The target is a nuclear transport factor 2 family protein from Acinetobacter.

Target sequence: MQIKEIAQTFSLGQFSSVFQYFAEDIEWHIIGEQHIKGKENIITQCNLIQSHFNATPHQFTIHAQHQSLNTVIIQGTAEFYHANTNTIIQACDLYTFDHSNKLIRIESYCITS

Starting antibody Fv, numbered sequentially along each chain: VH: DVQLQESGPSLVKPSQTLSLTCSVTGDSITSNYVSWIRKFPGNRLEYMGYVLLHDMVIYNPSLKSRISITRDTSKNQYYLDLNSVTTEDTATYYCANVYTEYWGQGTLVTVSA VL: DIVLTQSPATLSVTPGNSVSLSCRASQSVDDYLHWYQQKSHESPRLLIKYASTLQSGIPSRFSGSGSGTDFTLSINSVETEDFGMYFCQQRKNAISTFGGGTKLEIK

Structure prediction before any mutation:
Amino acid sequence: MQIKEIAQTFSLGQFSSVFQYFAEDIEWHIIGEQHIKGKENIITQCNLIQSHFNATPHQFTIHAQHQSLNTVIIQGTAEFYHANTNTIIQACDLYTFDHSNKLIRIESYCITS
Amino acid sequence: DVQLQESGPSLVKPSQTLSLTCSVTGDSITSNYVSWIRKFPGNRLEYMGYVLLHDMVIYNPSLKSRISITRDTSKNQYYLDLNSVTTEDTATYYCANVYTEYWGQGTLVTVSA
Amino acid sequence: DIVLTQSPATLSVTPGNSVSLSCRASQSVDDYLHWYQQKSHESPRLLIKYASTLQSGIPSRFSGSGSGTDFTLSINSVETEDFGMYFCQQRKNAISTFGGGTKLEIK
């Protein structure tokens, strides 16, 4: 996969297909929530979130994709449909890759509306 | 190390709402995410649900219409509300981090007229 | 729901002997299988994570094996402090499930 495709796939919640592109020392900064270090820890977090996505009807819409050098930015909206209400999350996800196209940093800026 | 402590009433009348608080101290990657588990008489454990980042929740389907799990990140407190309780809800209630590595001491809640 | 069946329900053992506890899943949980000990009046204590990884601070006489549907917790040279309940848990699904437990008691 090219780095734009890796970033898009992760933002869409298709995590397992991109684990092979993680650097061993990858970091995930979930802004305002948590900072996760290391490939194994991030895979564990991804599996937890994947279980949430599988259990909750949802849609993620990408509004824009930008690339500058080895940085990819995905802007989108996640909608989760519950019996009595919907949850809407506006997201800006930044992906930093090394020179070998390994993912070394994920920064997630999420605002619940 | 992470420490978790449950608090709330030990006796609740049928048809009322059971409300418990989990207070969390210490540092861990997963300390921002809390699960609720209960142990019935007879040693059966039931995973009730958890709260994730951005207040996303997952509930055991058997409890979905009665359960609410919320958090106050400024107090590092997590809340369980279980509506319309019956004597079958009598159990020891535990909070734990989402990976169930660290557990509170548990609190026995008896549902009785 | 993934059902976990633990056997035996009760296991009587003389301290110093070794035992094995079984956990069988109704469908594959890969290696997302964890083992807990719960003594009387205590909360559960994580022993083994991901089928075979010993949790920090747990004595090396505890070990885990298996993958898919069949899992085993082994205790080499049982000590008096080891008596109590043992539970397996799967975390492959968002809502995890627990086995019914095995009571380890003195013979």

Every structure and effect on binding here is a computational prediction, not a measurement.

Q: Heavy Thr30, in CDR-H1, grazes target Gln34. With serine in its place, would the complex be more or less stable?

A: Less stable than the starting baseline, by prediction. The mutant cannot be placed reliably, and so faint a contact hardly explains the loss.

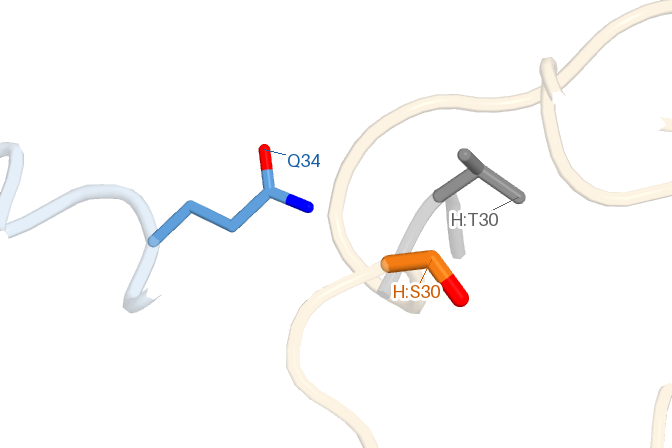
Serine in place of heavy Thr30 near target Gln34, with the old side chain gray, the new orange and target residues blue. Only one of the repeated predictions is pictured each time, with dashes for its possible hydrogen bonds; a bond that most other predictions lack is treated as absent in the text.

Q: Heavy Asn32 hydrogen-bonds to the backbone of target Glu33, and light Ala94 rests against target Ser51. Any benefit from isoleucine in place of Asn32 and methionine in place of Ala94?

A: None; the pair is a predicted liability, with an uncertain pose. Isoleucine's side chain cannot hydrogen-bond, and methionine may crowd the target helix.

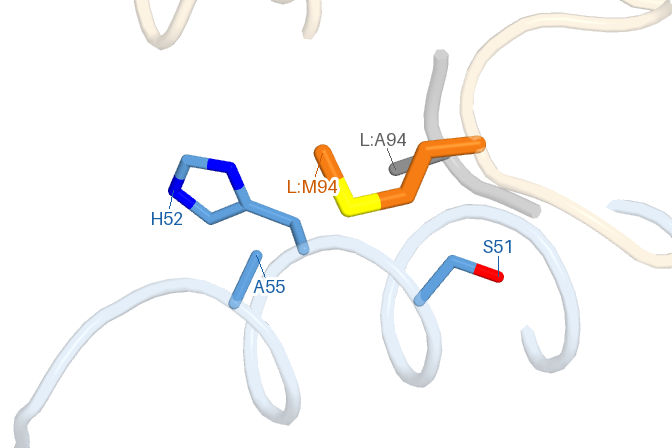
Methionine in place of light Ala94, with target Ser51, His52 and Ala55.

Q: Heavy Leu53 lies against target Ile30, Glu33 and Ile49. Heavy Tyr99 meets target Thr44 and Leu48 and hydrogen-bonds to Gln45. How does a mutant with proline in place of Leu53 and tryptophan in place of Tyr99 compare with the baseline?

A: Behind it in predicted binding, with no dependable pose. Proline may distort CDR-H2, or tryptophan may be too bulky.

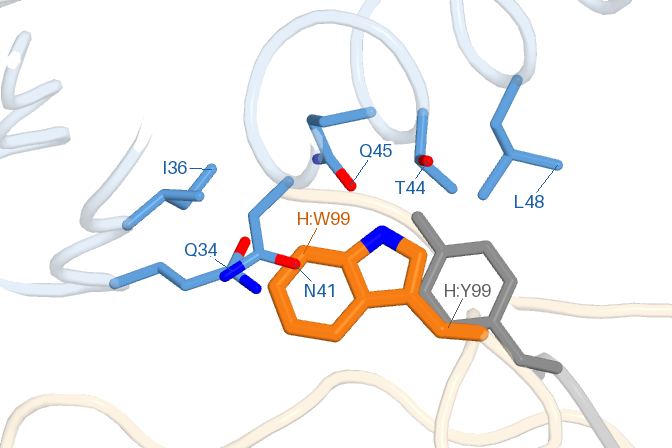
Tryptophan in place of heavy Tyr99, with target Thr44, Gln45 and Leu48.

Q: Light Tyr32 brushes target Asn47. Would tryptophan there, plus aspartate in place of heavy Leu53, make the complex more or less stable?

A: Less stable, as modelled, and the pose is unresolved. Aspartate plausibly suffers between the target's greasy isoleucines and acidic Glu33, though tryptophan may contribute.

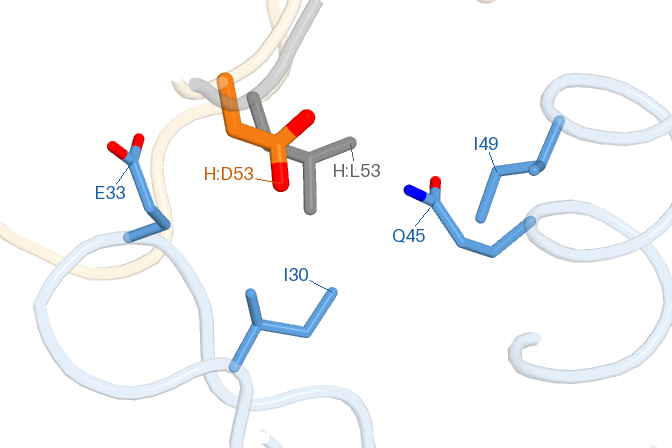
Aspartate in place of heavy Leu53, with target Ile30, Glu33 and Ile49.

Q: Heavy Ile29 touches target Ile36 and hydrogen-bonds through its backbone to Gln34, while light Lys92 skims target Ser51. Any benefit from aspartate in place of Ile29 and tyrosine in place of Lys92?

A: None; predicted binding weakens and no clear pose emerges. Replacing a hydrophobic contact with a charge is one possible cause.

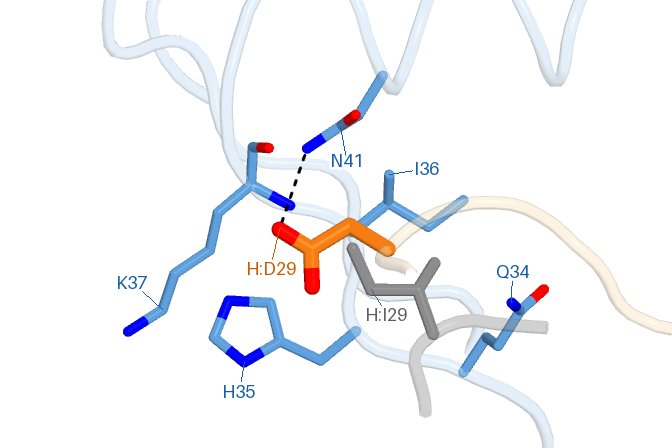
Aspartate in place of heavy Ile29, with target Gln34 and Ile36.

Q: How does serine in place of heavy Thr30, beside target Gln34, fare together with phenylalanine in place of light Ala94, beside target Ser51?

A: Behind the baseline in predicted binding, without a trustworthy pose. Serine already loses alone, so phenylalanine's effect is unclear.

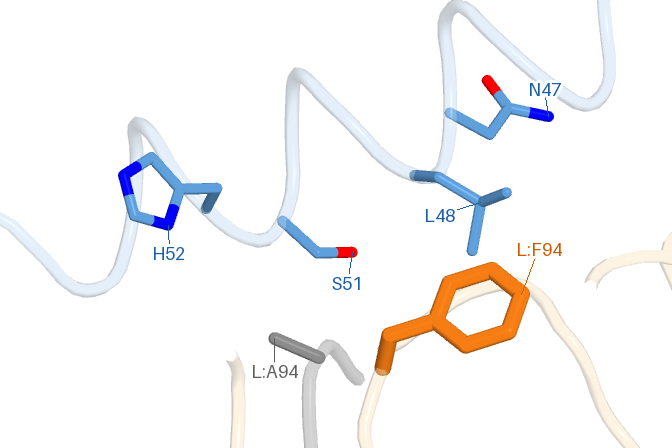
Phenylalanine in place of light Ala94, with target Leu48, Ser51 and His52.

Q: Heavy His54 contacts target Glu33, Ile89 and Cys110, with a backbone hydrogen bond to Glu33. Would glutamine there, plus threonine in place of heavy Ile29 near target Ile36, make the complex more or less stable?

A: Less stable, by prediction, with the placement uncertain. Both edits bring polar groups to hydrophobic neighbours, which may be the cost.

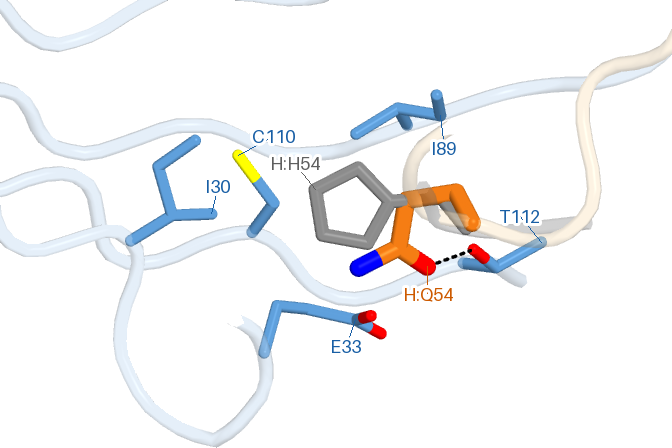
Glutamine in place of heavy His54, with target Glu33, Ile89 and Cys110.

Q: Light Arg91, in CDR-L3, makes no lasting contact with the target. Any benefit from valine in its place?

A: Yes, a predicted benefit, and valine joins the baseline. It also stays clear of the target, but heavy Tyr99 gains a hydrogen bond to the backbone of target Thr44. Removing a long, charged side chain may let neighbouring loops settle differently.

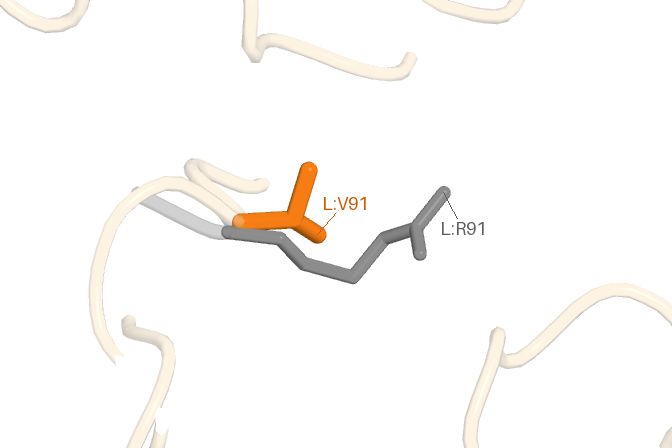
Valine in place of light Arg91, the old binder overlaid on the new pose, with no target residue close enough to draw.

Q: Heavy Met56 nestles against target His52 and Phe80. How does serine in its place stack up against the baseline?

A: Far behind in predicted binding, with no reliable pose. Methionine's long, flexible side chain suits aromatic rings, and serine is probably too short and polar to substitute.

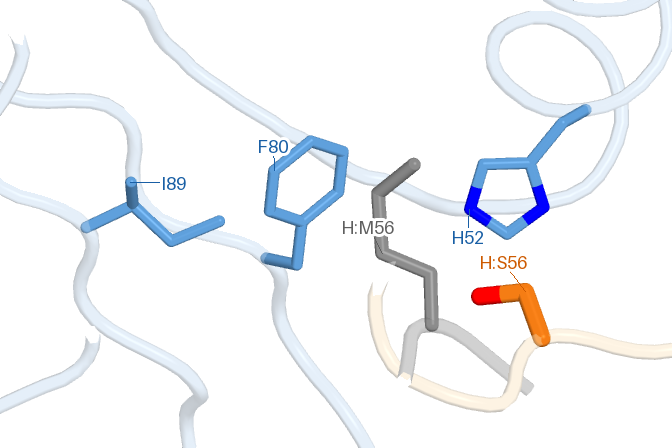
Serine in place of heavy Met56, with target His52, Phe80 and Ile89.

Q: Heavy Tyr33 hydrogen-bonds to target Gln34 and Gln45 and leans on Leu48. With valine in its place, would the complex be more or less stable?

A: Much less stable, as computed, and the pose is in doubt. Valine lacks both the ring's reach and the hydroxyl, which likely explains the drop.

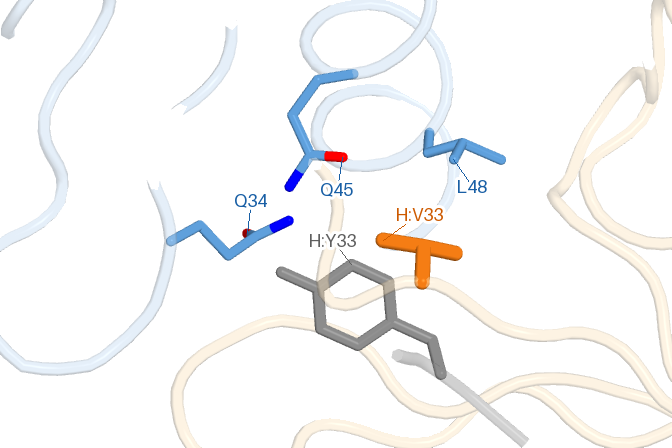
Valine in place of heavy Tyr33, with target Gln34, Gln45 and Leu48.

Q: Heavy Tyr50 presses against and hydrogen-bonds to target His52, while heavy Val57 grazes target His52 and His82. Any benefit from serine in place of Tyr50 and isoleucine in place of Val57?

A: None; they are a large predicted liability, leaving no credible pose. Losing tyrosine's hold on His52 seems the likelier cause, though neither edit is tested alone.

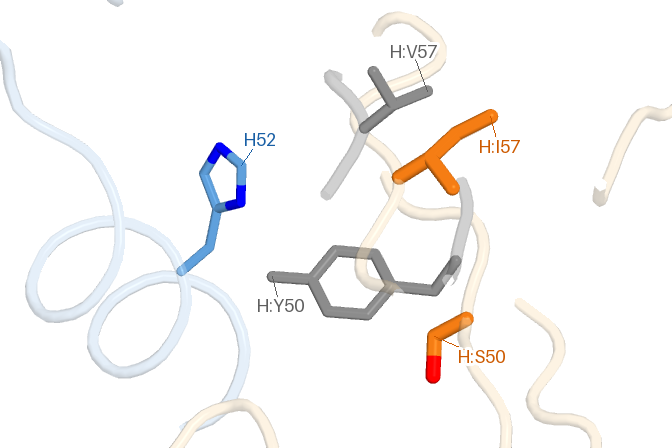
Serine in place of heavy Tyr50 and isoleucine in place of heavy Val57, with target His52.

Q: Heavy Tyr99 contacts target Thr44 and Leu48 and hydrogen-bonds to the Thr44 backbone; light Tyr32 now has no persistent contact. How do leucine in place of Tyr99 and lysine in place of Tyr32 compare with the baseline?

A: Ahead of it in predicted binding, so both are kept. Leucine retains only the Leu48 contact, and lysine stays off the target. The hydrogen bond appears dispensable, but the contacts do not explain the gain.

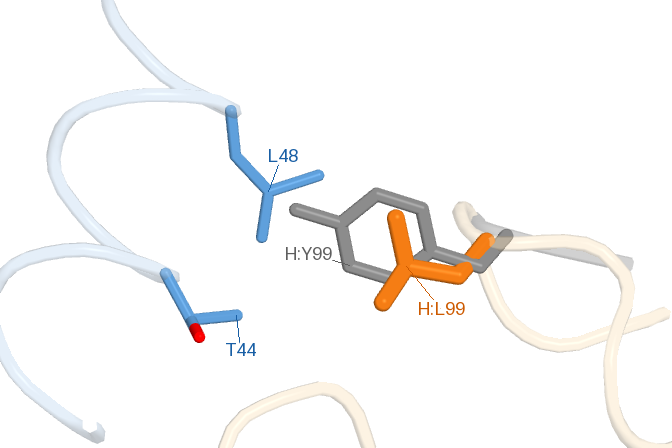
Leucine in place of heavy Tyr99, with target Thr44 and Leu48.

Q: Heavy Ser28 brushes target Gln34, and heavy Asn32 now only skims target Glu33 and Gln34. With aspartate in place of each, would the complex be more or less stable?

A: Much less stable, by prediction. Neither aspartate holds a contact, heavy Ile29 slips from target Asn41 and Thr44 to His35, and heavy Tyr50 loses its hydrogen bond to target His52. Heavy Tyr33 gains one to target Glu33, but repulsion between the aspartates and that glutamate may outweigh it.

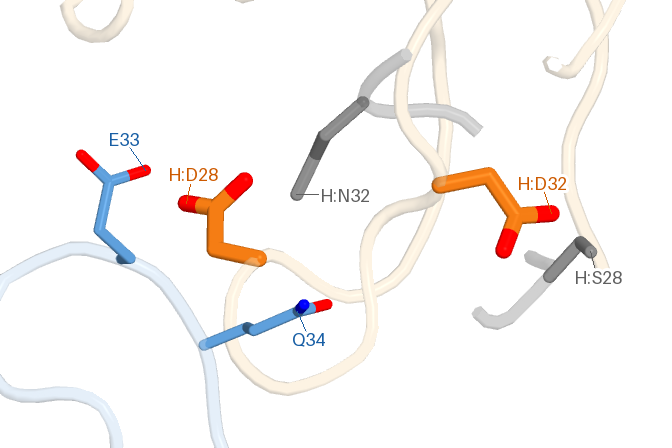
Aspartates in place of heavy Ser28 and Asn32, with target Glu33 and Gln34.

Q: Heavy Tyr33 touches and hydrogen-bonds to target Gln34 and Gln45, and heavy Leu52 sits against target His52. Any benefit from phenylalanine in place of Tyr33 and isoleucine in place of Leu52?

A: None; predicted binding falls sharply. Isoleucine still meets His52, while phenylalanine lies against target Gln45, Leu48 and Ile49 without hydrogen bonds. The missing hydroxyl is the main suspect, even though heavy Asn32 gains a bond to target Gln34.

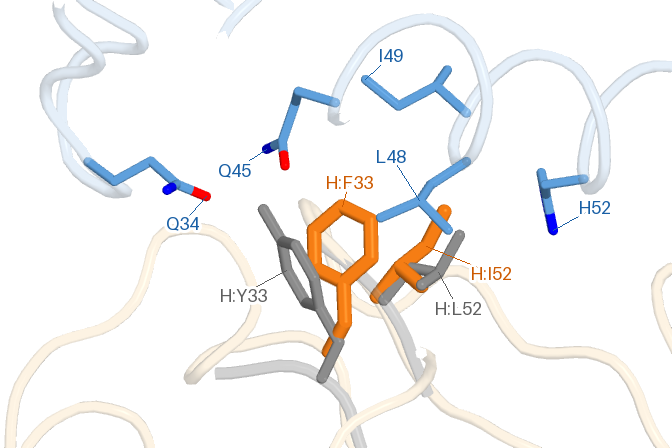
Phenylalanine in place of heavy Tyr33 and isoleucine in place of heavy Leu52, with target Gln34, Gln45, Leu48, Ile49 and His52.

Q: Heavy Thr30 now grazes target Leu48. How does serine there fare together with asparagine in place of heavy Tyr33, the partner of target Gln34 and Gln45?

A: Far behind the baseline in predicted binding. Asparagine keeps the bonds to both glutamines, but the pose shifts, serine ends up by target His35, and heavy Tyr50 bonds to the target's Leu48 backbone instead of His52. The shorter asparagine may force this rearrangement, though serine could share the blame.

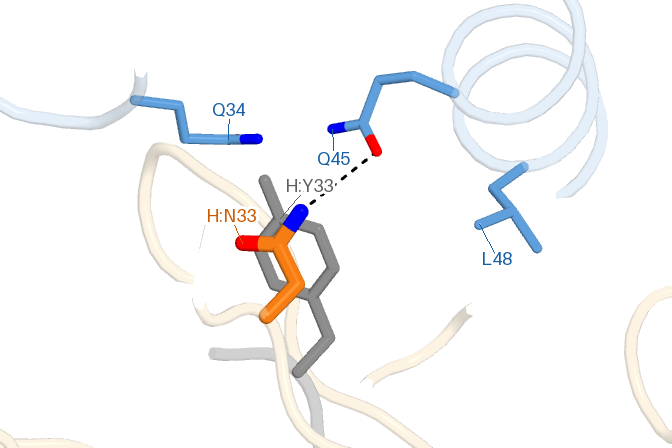
Asparagine in place of heavy Tyr33, with target Gln34, Gln45 and Leu48.

Q: With tyrosine in place of heavy Leu52, which contacts target His52, would the complex be more or less stable?

A: Less stable, as modelled. Tyrosine keeps His52 and reaches target Ile49, but heavy Ile58 loses touch with target Ala55. The larger ring may nudge CDR-H2 out of position.

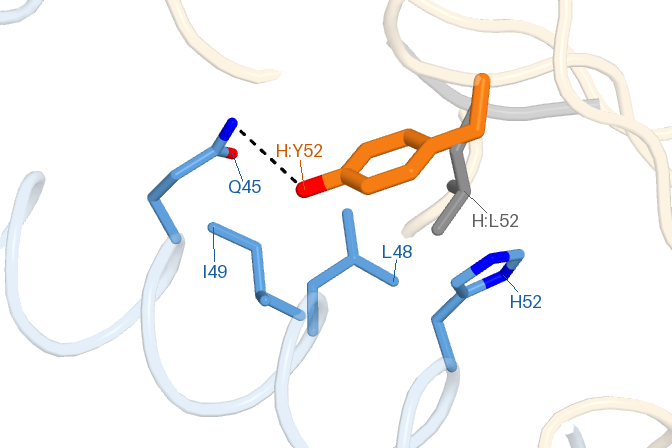
Tyrosine in place of heavy Leu52, with target Ile49 and His52.

Q: Heavy His54 meets target Glu33, Ile89 and Cys110, and heavy Leu99 meets target Leu48. Any benefit from tyrosine in place of His54 and glycine in place of Leu99?

A: None; together they are a predicted liability. Tyrosine trades target Ile89 for Ile30 and adds a hydrogen bond to the target's Ile31 backbone, while glycine gives up Leu48. The lost hydrophobic contacts may matter more than the added bond.

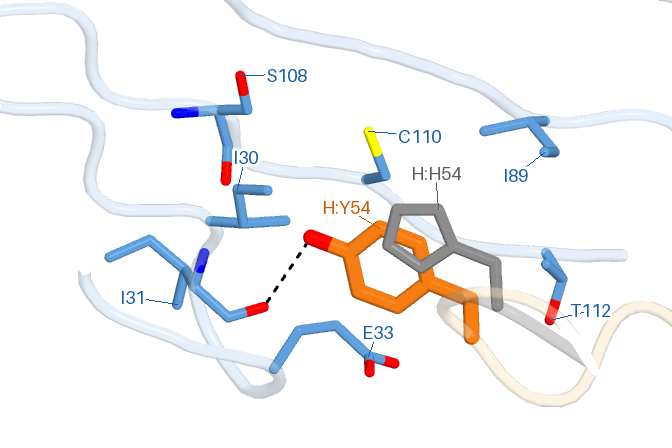
Tyrosine in place of heavy His54, with target Ile30, Ile31, Glu33, Ile89 and Cys110.

Q: How does leucine in place of both heavy Thr30, near target Leu48, and heavy His54, against target Glu33, Ile89 and Cys110, stack up against the baseline?

A: Ahead of it in predicted binding, and both edits are kept. Leu54 preserves histidine's contacts and backbone hydrogen bond, Leu30 just reaches target Asn41, and heavy Ile29 leaves target Thr44. Leucine may suit the nonpolar Ile89 and Cys110 better, but the credit cannot be divided.

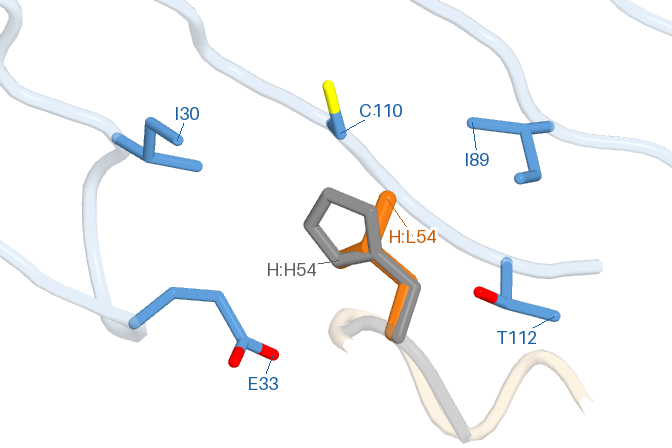
Leucine in place of heavy His54, with target Glu33, Ile89 and Cys110.

The best design carries heavy Leu30, Leu54 and Leu99 with light Lys32 and Val91. It is predicted to bind far better than the start, with moderate confidence in its interface.

Final sequence: VH: DVQLQESGPSLVKPSQTLSLTCSVTGDSILSNYVSWIRKFPGNRLEYMGYVLLLDMVIYNPSLKSRISITRDTSKNQYYLDLNSVTTEDTATYYCANVLTEYWGQGTLVTVSA VL: DIVLTQSPATLSVTPGNSVSLSCRASQSVDDKLHWYQQKSHESPRLLIKYASTLQSGIPSRFSGSGSGTDFTLSINSVETEDFGMYFCQQVKNAISTFGGGTKLEIK

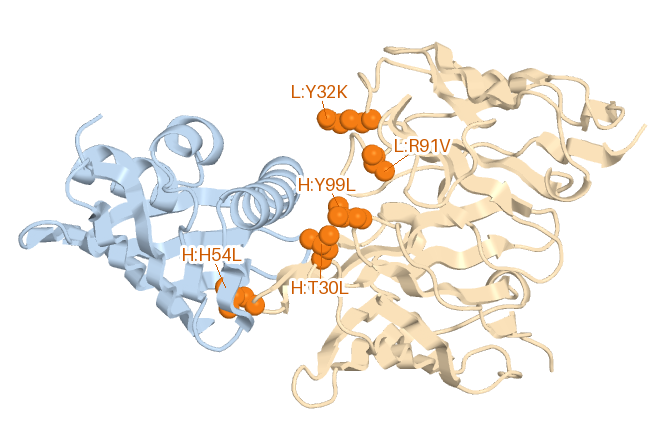
The final complex, target pale blue and binder pale orange, with changed side chains as orange spheres.

The predictions favor an interface carried by the heavy chain, especially a hydrophobic CDR-H2. Leu53 covers target Ile30 and Ile49, Leu54 meets Ile89 and Cys110, and Met56 reaches Phe80 and His52. Heavy Tyr50, Leu52 and Ile58 also gather around target His52, while heavy Val98 and Leu99 cover target Leu48.

The favored polar anchors are heavy Tyr33 at target Gln34, apparently needing both ring and hydroxyl, heavy Tyr50 at target His52, and the heavy Leu54 backbone and Arg71 salt bridge at target Glu33. Light positions away from the target can also matter, as Val91 shows.

The predictions disfavor shrinking heavy Tyr33 or Met56, enlarging heavy Leu52 to tyrosine, and serine at heavy position 30. On the weaker evidence of paired edits, they also argue against losing heavy Tyr50, stripping the side chain from heavy position 99, and placing acidic residues near target Glu33.